The binder covered a mostly helical face of a CHAD domain-containing protein from the Pseudomonas syringae group. Leucine, isoleucine, methionine and tyrosine side chains gave this surface a hydrophobic middle, bordered by several arginines. The structures and binding outcomes described here all came from computation, and none was measured.

Target sequence: MQQRQGMLRGLRKTIEKRMDKQWSKLRVAIAEPGHDRHDLRLLIKRVRYAAEAYPELSHQPKNMQARLKAAQGELGDWHDHLQWLAQAAEQPDLAPCIAGWQIGIVRAERKAEASLKRLAKACF

Starting binder, a minibinder of 92 residues: MSSSSSSDFSSEEAREVLDEGRKVIAYLKAQLDDDDEDAPAVRAALEELHSIISAQLEALEAASGSLSPSEQRERAELATELRELIEEIVNS

The predicted pose of the binder on its target:
């Protein structure tokens, strides 16, 4: 019936507005120097998964999903190294891993920063 | 051909509700996070979707008279798909 179609169209419009707001929030966050990287990772994840679930309502440039995936992965790798180093601070048997993980986190941070810069260029 | 159906069954309408409903639930499930300040809004949208899908199922079941055998089969298939979608919403 036309009524059910109208209700579903209304819900779809609400979702489209929500996706646009999430997208705008990500664009602002990426452009903000020193924005919290844990928050960026979560926001990238939400924007990426929303567009995968509902592509017709996504207003993303063609290559944006690949850039989001790369940035999410590099931020995840950086986050993993932070967690491993935190564990090593609590567990002496992990001490032999610290030197390697300290080198790894510097590398992961550089890769994450590069991915965020590429993502920022695609947003603007 | 003049048509003046006073209600009711439209396999096209039910398919459109199914197709859009699947996309809406995929989106809402991807956005559902109990730690997110938006979680209540996402759950409210899931409840609204549940209401829409349930109303479509009721309309489909009410339209069962005078259908041809092929229409009855299509109605049954659509009803099954709508029930599956309702289950997915409930399990979210």
């Amino acid at each position: 019936m036309q009524q059910r179609q109208g209700m579903l169209r209304g819900l779809r419009k609400t979702i489209e507005k929500r996706m646009d707001k999430q997208w705008s929030k990500l664009r602002v966050a990426i452009a903000e120097p020193g924005h919290d990287r844990h928050d960026l990772r979560l926001l990238i994840k939400r924007v990426r998964y929303a567009a995968e679930a509902y592509p017709e309502l996504s207003h993303q440039p063609k290559n944006m999903q690949a850039r989001l995936k790369a940035a999410q992965g590099e931020l995840g790798d950086w986050h993993d190294h932070l967690q491993w180093l935190a564990q090593a601070a609590e567990q002496p048997d992990l001490a032999p891993c610290i030197a390697g993980w300290q080198i790894g986190i510097v590398r992961a941070e550089r890769k994450a920063e590069a991915s965020l810069k590429r993502l920022a260029k695609a947003c603007f | 051909m003049s048509s003046s159906s006073s209600s009711d069954f439209s396999s096209e309408e039910a398919r459109e509700v199914l197709d859009e409903g699947r996309k809406v639930i995929a989106y809402l499930k991807a956005q559902l996070d109990d730690d997110d300040e938006d979680a209540p809004a996402v759950r409210a949208a899931l409840e609204e979707l549940h209401s829409i899908i349930s109303a479509q199922l009721e309309a489909l079941e009410a339209a069962s008279g005078s259908l041809s055998p092929s229409e009855q089969r299509e109605r049954a298939e659509l009803a099954t798909e709508l029930r599956e979608l309702i289950e997915e919403i409930v399990n979210s």

Each design introduced mutations into the template, meaning the best binder up to that point, and was compared with it.

## Design 1

Binder Tyr27, in helix 1, lay against target Ile15, Met19, Ala50 and Tyr54 and hydrogen-bonded to Arg18. With Tyr27 to Phe, the predicted interaction lost strength against the template. The ring kept most of its neighbours but lost the hydrogen bond and the contact with target Tyr54, suggesting that the hydroxyl mattered in this pose.

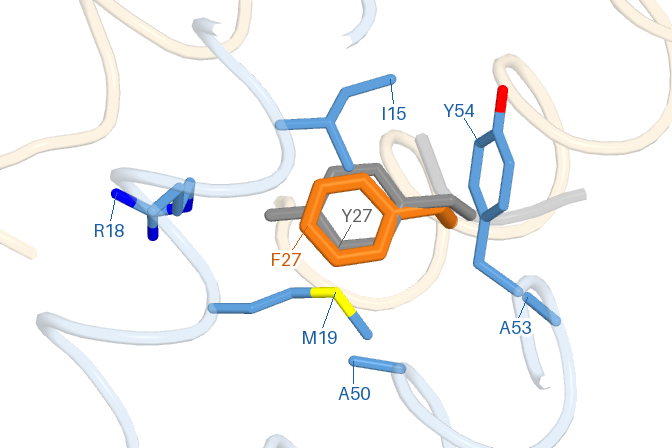
Tyr27 to Phe near target Ile15, Arg18, Met19 and Tyr54, with the old side chain gray, the new one orange and target residues blue. Each close-up shows one of several predicted models, with close polar atoms joined by dashes; some don't hold up in repeat predictions, and the text doesn't count them.

## Design 2

Next came Val17 to Ile, Lys23 to Trp, Tyr27 to Met and Val42 to Glu. Val17 had touched target Leu8, Lys23 had paired with target Glu56, Tyr27 had covered the hydrophobic middle, and Val42 had grazed target Arg18. The set hurt predicted binding badly, and the binder could not be placed reliably. Losing a salt bridge and an aromatic ring together was a plausible cause, though no mutation was isolated.

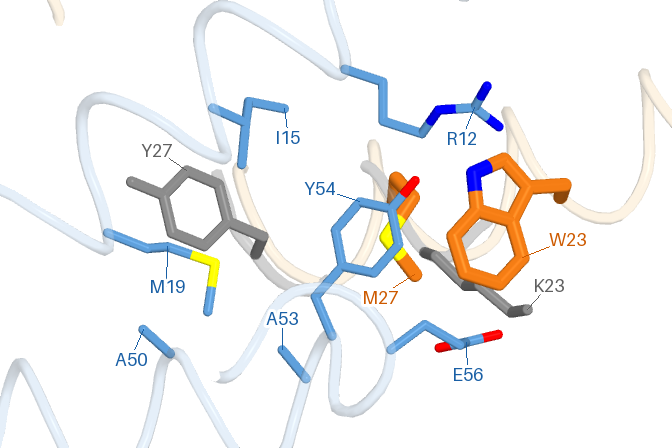
Lys23 to Trp and Tyr27 to Met, laid onto the earlier pose near target Ile15, Tyr54 and Glu56.

## Design 3

Binder Asp36, in a loop, formed a salt bridge with target Arg46, while Val42 in helix 2 only brushed target Arg18. Asp36 to Tyr with Val42 to Ile strengthened predicted binding, and this design became the template. Tyr36 rested against target Arg46 and hydrogen-bonded to Gln22, and Ile42 met target Arg18 more fully. Covering the long arginine side chains may have outweighed the salt bridges to Arg46 lost by binder Asp36 and Asp33.

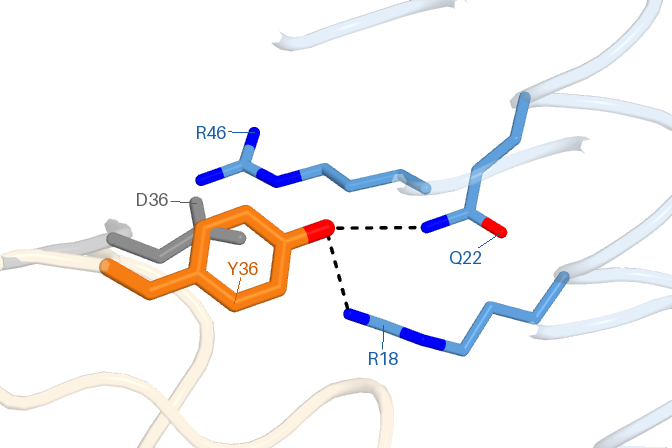
Asp36 to Tyr beside target Arg18, Gln22 and Arg46.

## Design 4

Binder Glu20, in helix 1, touched target Leu8, formed a salt bridge with Arg12 and hydrogen-bonded to Tyr54. When Glu20 to Arg was assessed, the binder fell far below the template in predicted binding. No dependable pose emerged. The mutation replaced a complementary charge with one that probably repelled target Arg12.

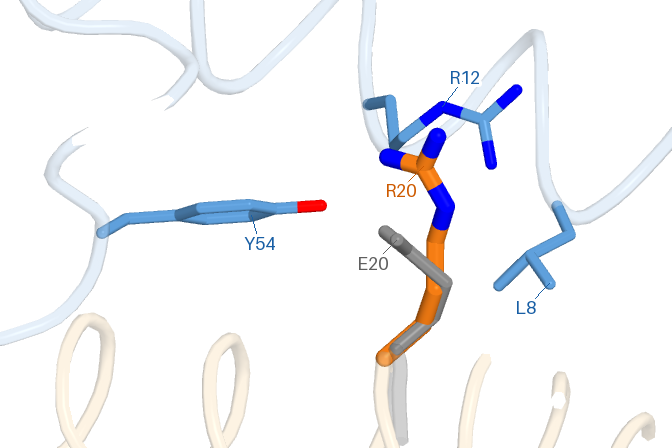
Glu20 to Arg, laid onto the earlier pose near target Leu8, Arg12 and Tyr54.

## Design 5

Binder Val24, in helix 1, sat against target Leu11, Ile15 and Tyr54. With Val24 to Leu, the modelled interaction kept about the template's strength. Leucine touched the same residues, while binder Leu28 gained contact with target Ile15 and binder Tyr27 lost it with target Tyr54. The extra bulk seemed only to redistribute the packing, and Val24 stayed.

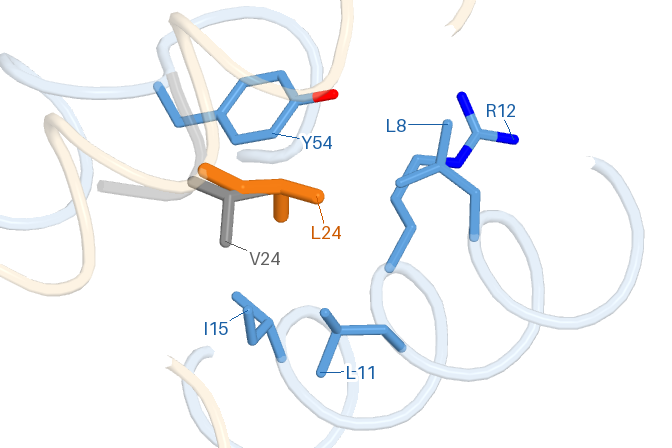
Val24 to Leu among target Leu11, Ile15 and Tyr54.

## Design 6

This design paired Glu16 to Ala with Asp38 to Glu. Glu16 had hydrogen-bonded to target Gln5, and Asp38 had formed a salt bridge with target Arg18. Predicted binding hardly changed, and neither mutation was kept. Glu38 preserved the salt bridge, while Ala16 gave up the hydrogen bond, which therefore looked dispensable.

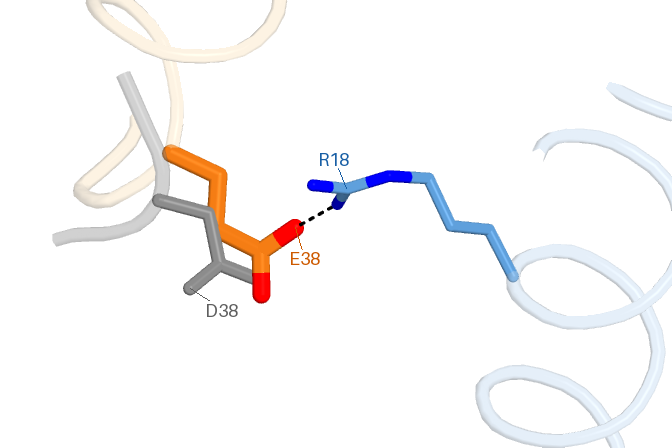
Asp38 to Glu beside target Arg18.

## Design 7

Binder Ala45, in helix 2, scarcely reached target Leu11. Ala45 to Tyr strengthened predicted binding and was carried forward. The new ring lay against target Thr14 and Arg18, probably covering surface that alanine had left open. The pose also shifted: binder Phe9 met target Arg4, binder Glu16 moved from target Gln5 to Leu8 and Arg12, and binder Asp38 lost its salt bridge to target Arg18. Some of the gain may have come from this resettling.

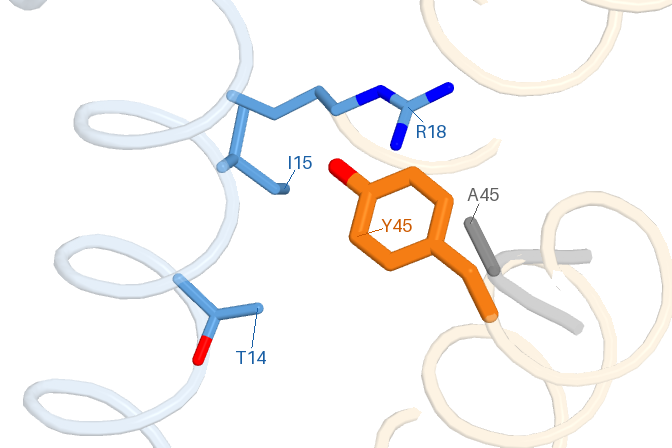
Ala45 to Tyr near target Thr14, Ile15 and Arg18, with the old binder laid onto the new pose.

## Design 8

Phe9 to Glu and Glu20 to Trp altered a loop residue resting on target Arg4 and the acid held by target Arg12 and Tyr54. In the prediction, this binder greatly underperformed the template and had no trustworthy pose. Removing the charge at position 20 was a likely cause, although the lost Phe9 ring may have contributed.

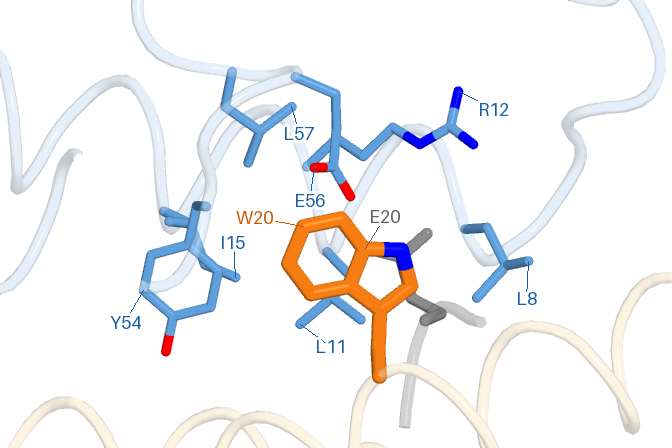
Glu20 to Trp near target Leu8, Arg12 and Tyr54.

## Design 9

Glu20 to Asp shortened the acid facing target Arg12, and Ile53 to Leu changed a helix 2 residue that skimmed target Leu8 and Leu11. The computed interaction lost strength against the template. Asp20 kept the salt bridge and hydrogen bond but no longer lay snugly against target Arg12 and Tyr54, and Leu53 made no lasting contact. Glutamate's length may have mattered along with its charge, though either mutation could have been responsible.

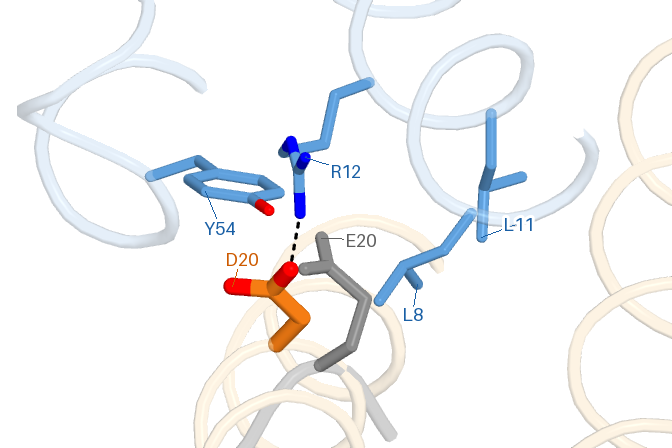
Glu20 to Asp near target Leu8, Arg12 and Tyr54.

## Design 10

Ser5 to Asp, Asp33 to Lys, Asp34 to Ser and Glu61 to Arg came together. Asp33 had formed a salt bridge with target Lys45, which Asp34 lightly touched, while Ser5 and Glu61 had no regular target contact. The combination helped predicted binding and became the template.

Lys33 lay against target Tyr49, the backbone at binder Ser34 and Asp35 hydrogen-bonded to target Arg46, and binder Asp35 took over the salt bridge to target Lys45. Positions 5 and 61 still made no steady contact. A better-seated loop was the likeliest explanation, but no single mutation could be credited.

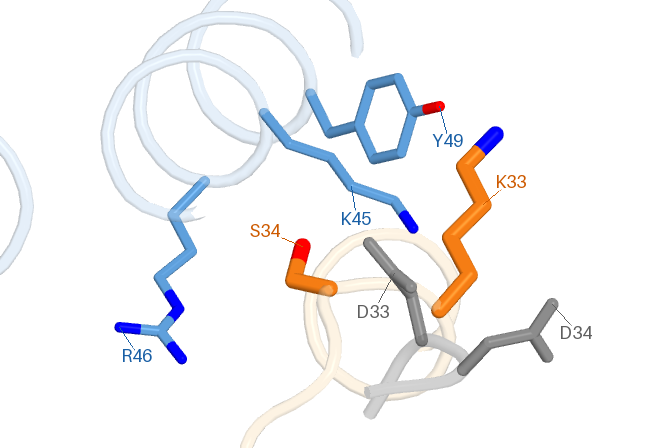
Asp33 to Lys and Asp34 to Ser near target Lys45, Arg46 and Tyr49.

## Design 11

Binder Asp35 held target Lys45 through its side chain and Arg46 through its backbone. Asp35 to Ala left predicted binding essentially unchanged and was not kept. Alanine lost both bonds and only grazed target Arg46, so they apparently added little, perhaps because water competes well for exposed polar groups.

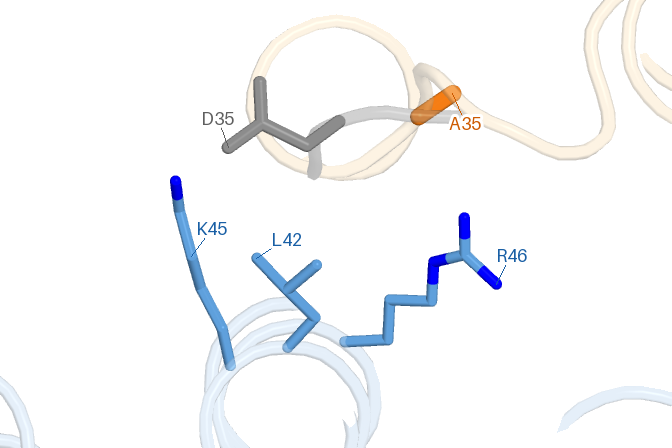
Asp35 to Ala near target Leu42, Lys45 and Arg46.

## Design 12

Val24 to Leu was assessed again, with the valine now resting only on target Leu11. The binder was predicted to underperform the template. Leucine made just glancing contact with target Leu11, Ile15 and Tyr54. Since it had been tolerated in design 5, the changed pose may have left a space better suited to valine.

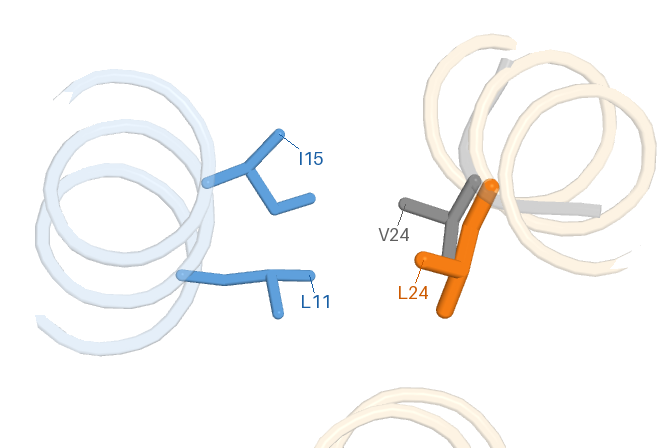
Val24 to Leu beside target Leu11 and Ile15.

## Design 13

Binder Asp8 hydrogen-bonded through its backbone to target Arg4, and Gln56 in helix 2 touched target Leu8. With Asp8 to Asn and Gln56 to Asn, the predicted interaction stayed near the template's strength, and neither was adopted. Asn8 kept the backbone bond, while Asn56 only brushed target Arg4 and Leu8. Neither original side chain appeared essential.

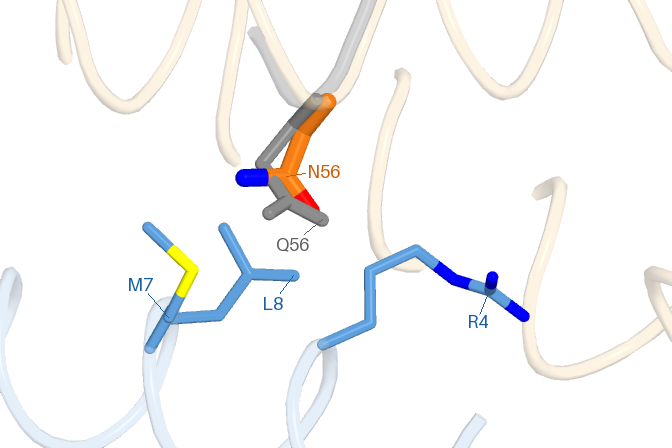
Gln56 to Asn near target Arg4, Met7 and Leu8.

## Design 14

Val17 to Leu enlarged a residue just within reach of target Leu8, and Tyr36 to Asp removed the ring resting on target Arg46. The pair hurt predicted binding. Leu17 met target Leu8 more fully, but Asp36 hardly reached target Arg46, and binder Asp8 and Phe9 lost their hold on target Arg4. This was consistent with tyrosine being useful at position 36, without proving it.

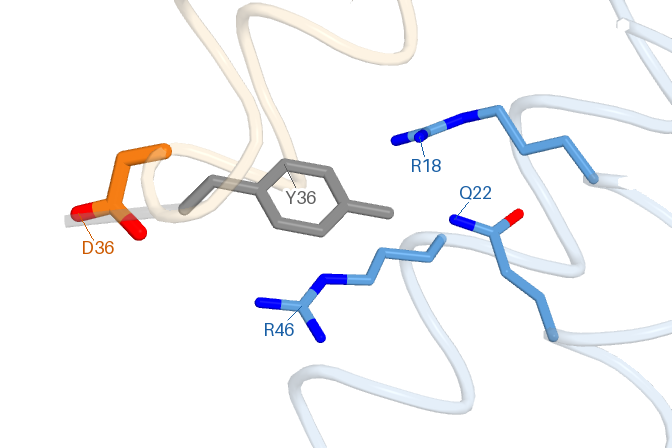
Tyr36 to Asp near target Arg18, Gln22 and Arg46.

## Design 15

Binder Asp8 had its backbone bond to target Arg4, whereas His50 in helix 2 had no consistent partner on the target. Asp8 to Ser with His50 to Gln left modelled binding about the same, and the template stood. Ser8 lost the bond and Gln50 made no steady contact, suggesting that this edge contributed little through position 8.

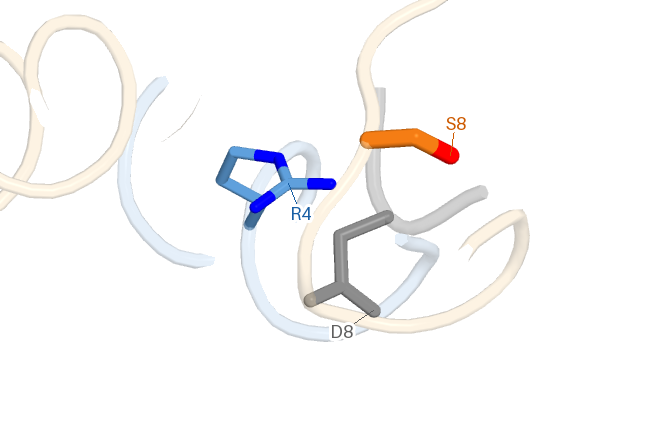
Asp8 to Ser beside target Arg4.

## Design 16

This design combined Glu20 to Tyr, Tyr27 to Lys, Ala30 to Met and Ile53 to Ser. The old residues had respectively engaged target Arg12 and Tyr54, covered Ile15, Met19 and Ala50, touched Tyr49, and skimmed Leu8 and Leu11. Predicted binding fell far short of the template's, with no credible pose. Losing the acid while putting a charge on the hydrophobic patch probably did much of the damage.

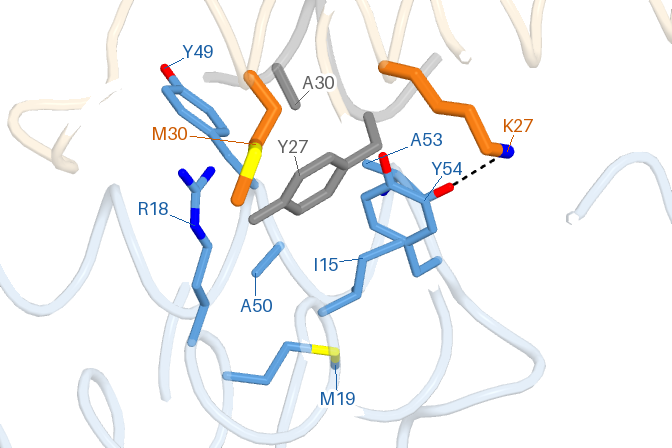
Tyr27 to Lys and Ala30 to Met near target Ile15, Met19, Tyr49 and Ala50.

## Design 17

Glu13 to Asp, Glu20 to Arg, Lys23 to Asp and Lys33 to Asn changed the partners of target Arg4, Arg12, Glu56 and Tyr49, respectively. The predicted interaction lost much of its strength, and the binder's position was left uncertain. Like charges would have faced target Arg12 and Glu56, and Glu20 to Arg alone had caused a similar collapse in design 4.

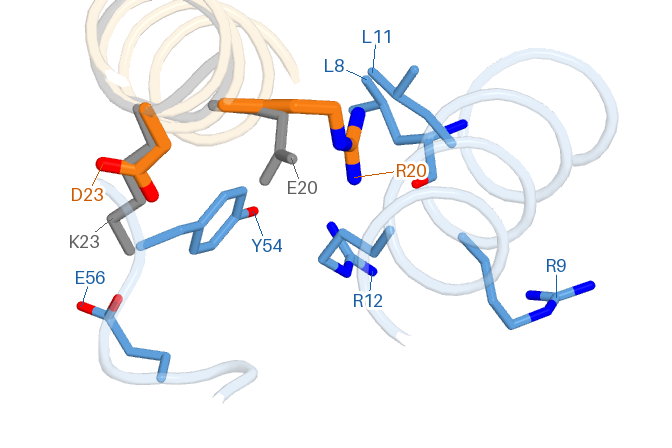
Lys23 to Asp and Glu20 to Arg, laid onto the earlier pose near target Arg12, Tyr54 and Glu56.

## Design 18

Consider Lys33 to Gln with Tyr36 to Phe, at residues that leaned on target Tyr49 and Arg46. Together they hurt predicted binding. Gln33 only grazed target Lys45 and Tyr49, and Phe36 did the same with target Gln22 and Arg46. Looser contact around the loop probably explained the loss, though the two effects could not be separated.

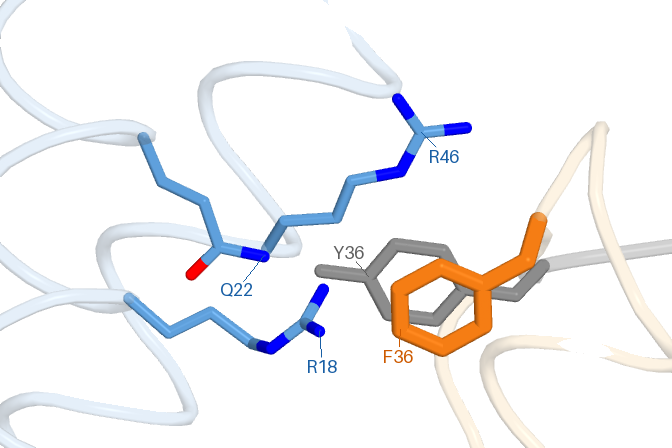
Tyr36 to Phe near target Arg18, Gln22 and Arg46.

## The best design

Design 10 was best overall, with a confidently modelled interface and predicted binding far better than the starting binder's. It carried Ser5 to Asp, Asp33 to Lys, Asp34 to Ser, Asp36 to Tyr, Val42 to Ile, Ala45 to Tyr and Glu61 to Arg.

Final sequence: MSSSDSSDFSSEEAREVLDEGRKVIAYLKAQLKSDYEDAPAIRAYLEELHSIISAQLEALRAASGSLSPSEQRERAELATELRELIEEIVNS

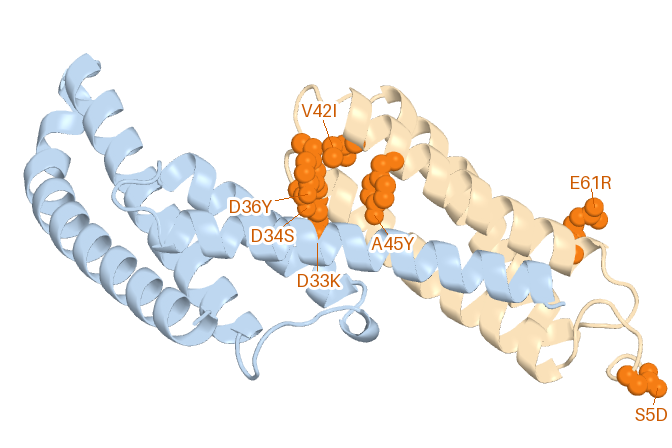
The whole final complex, with the target pale blue, the binder pale orange and side chains that differ from the start as orange spheres.

## What the target wanted

The predictions favored glutamate at binder position 20, facing target Arg12 and Tyr54, and tyrosine at 27, over target Ile15, Met19 and Ala50. They also favored compact Val24 against target Leu11, and Tyr45 across target Thr14 and Arg18. Binder Leu49 and Ile52 completed the modelled hydrophobic contact but were never varied.

Less directly, the predictions supported binder Lys23 opposite target Glu56, and Lys33, Ser34 and Tyr36 around target Tyr49 and Arg46. Binder positions 8, 16, 35, 38 and 56 tolerated the changes tried. The things to avoid were reversing or removing the charge at position 20, replacing Tyr27, and trading close side-chain packing for glancing contact at positions 24, 33 and 36.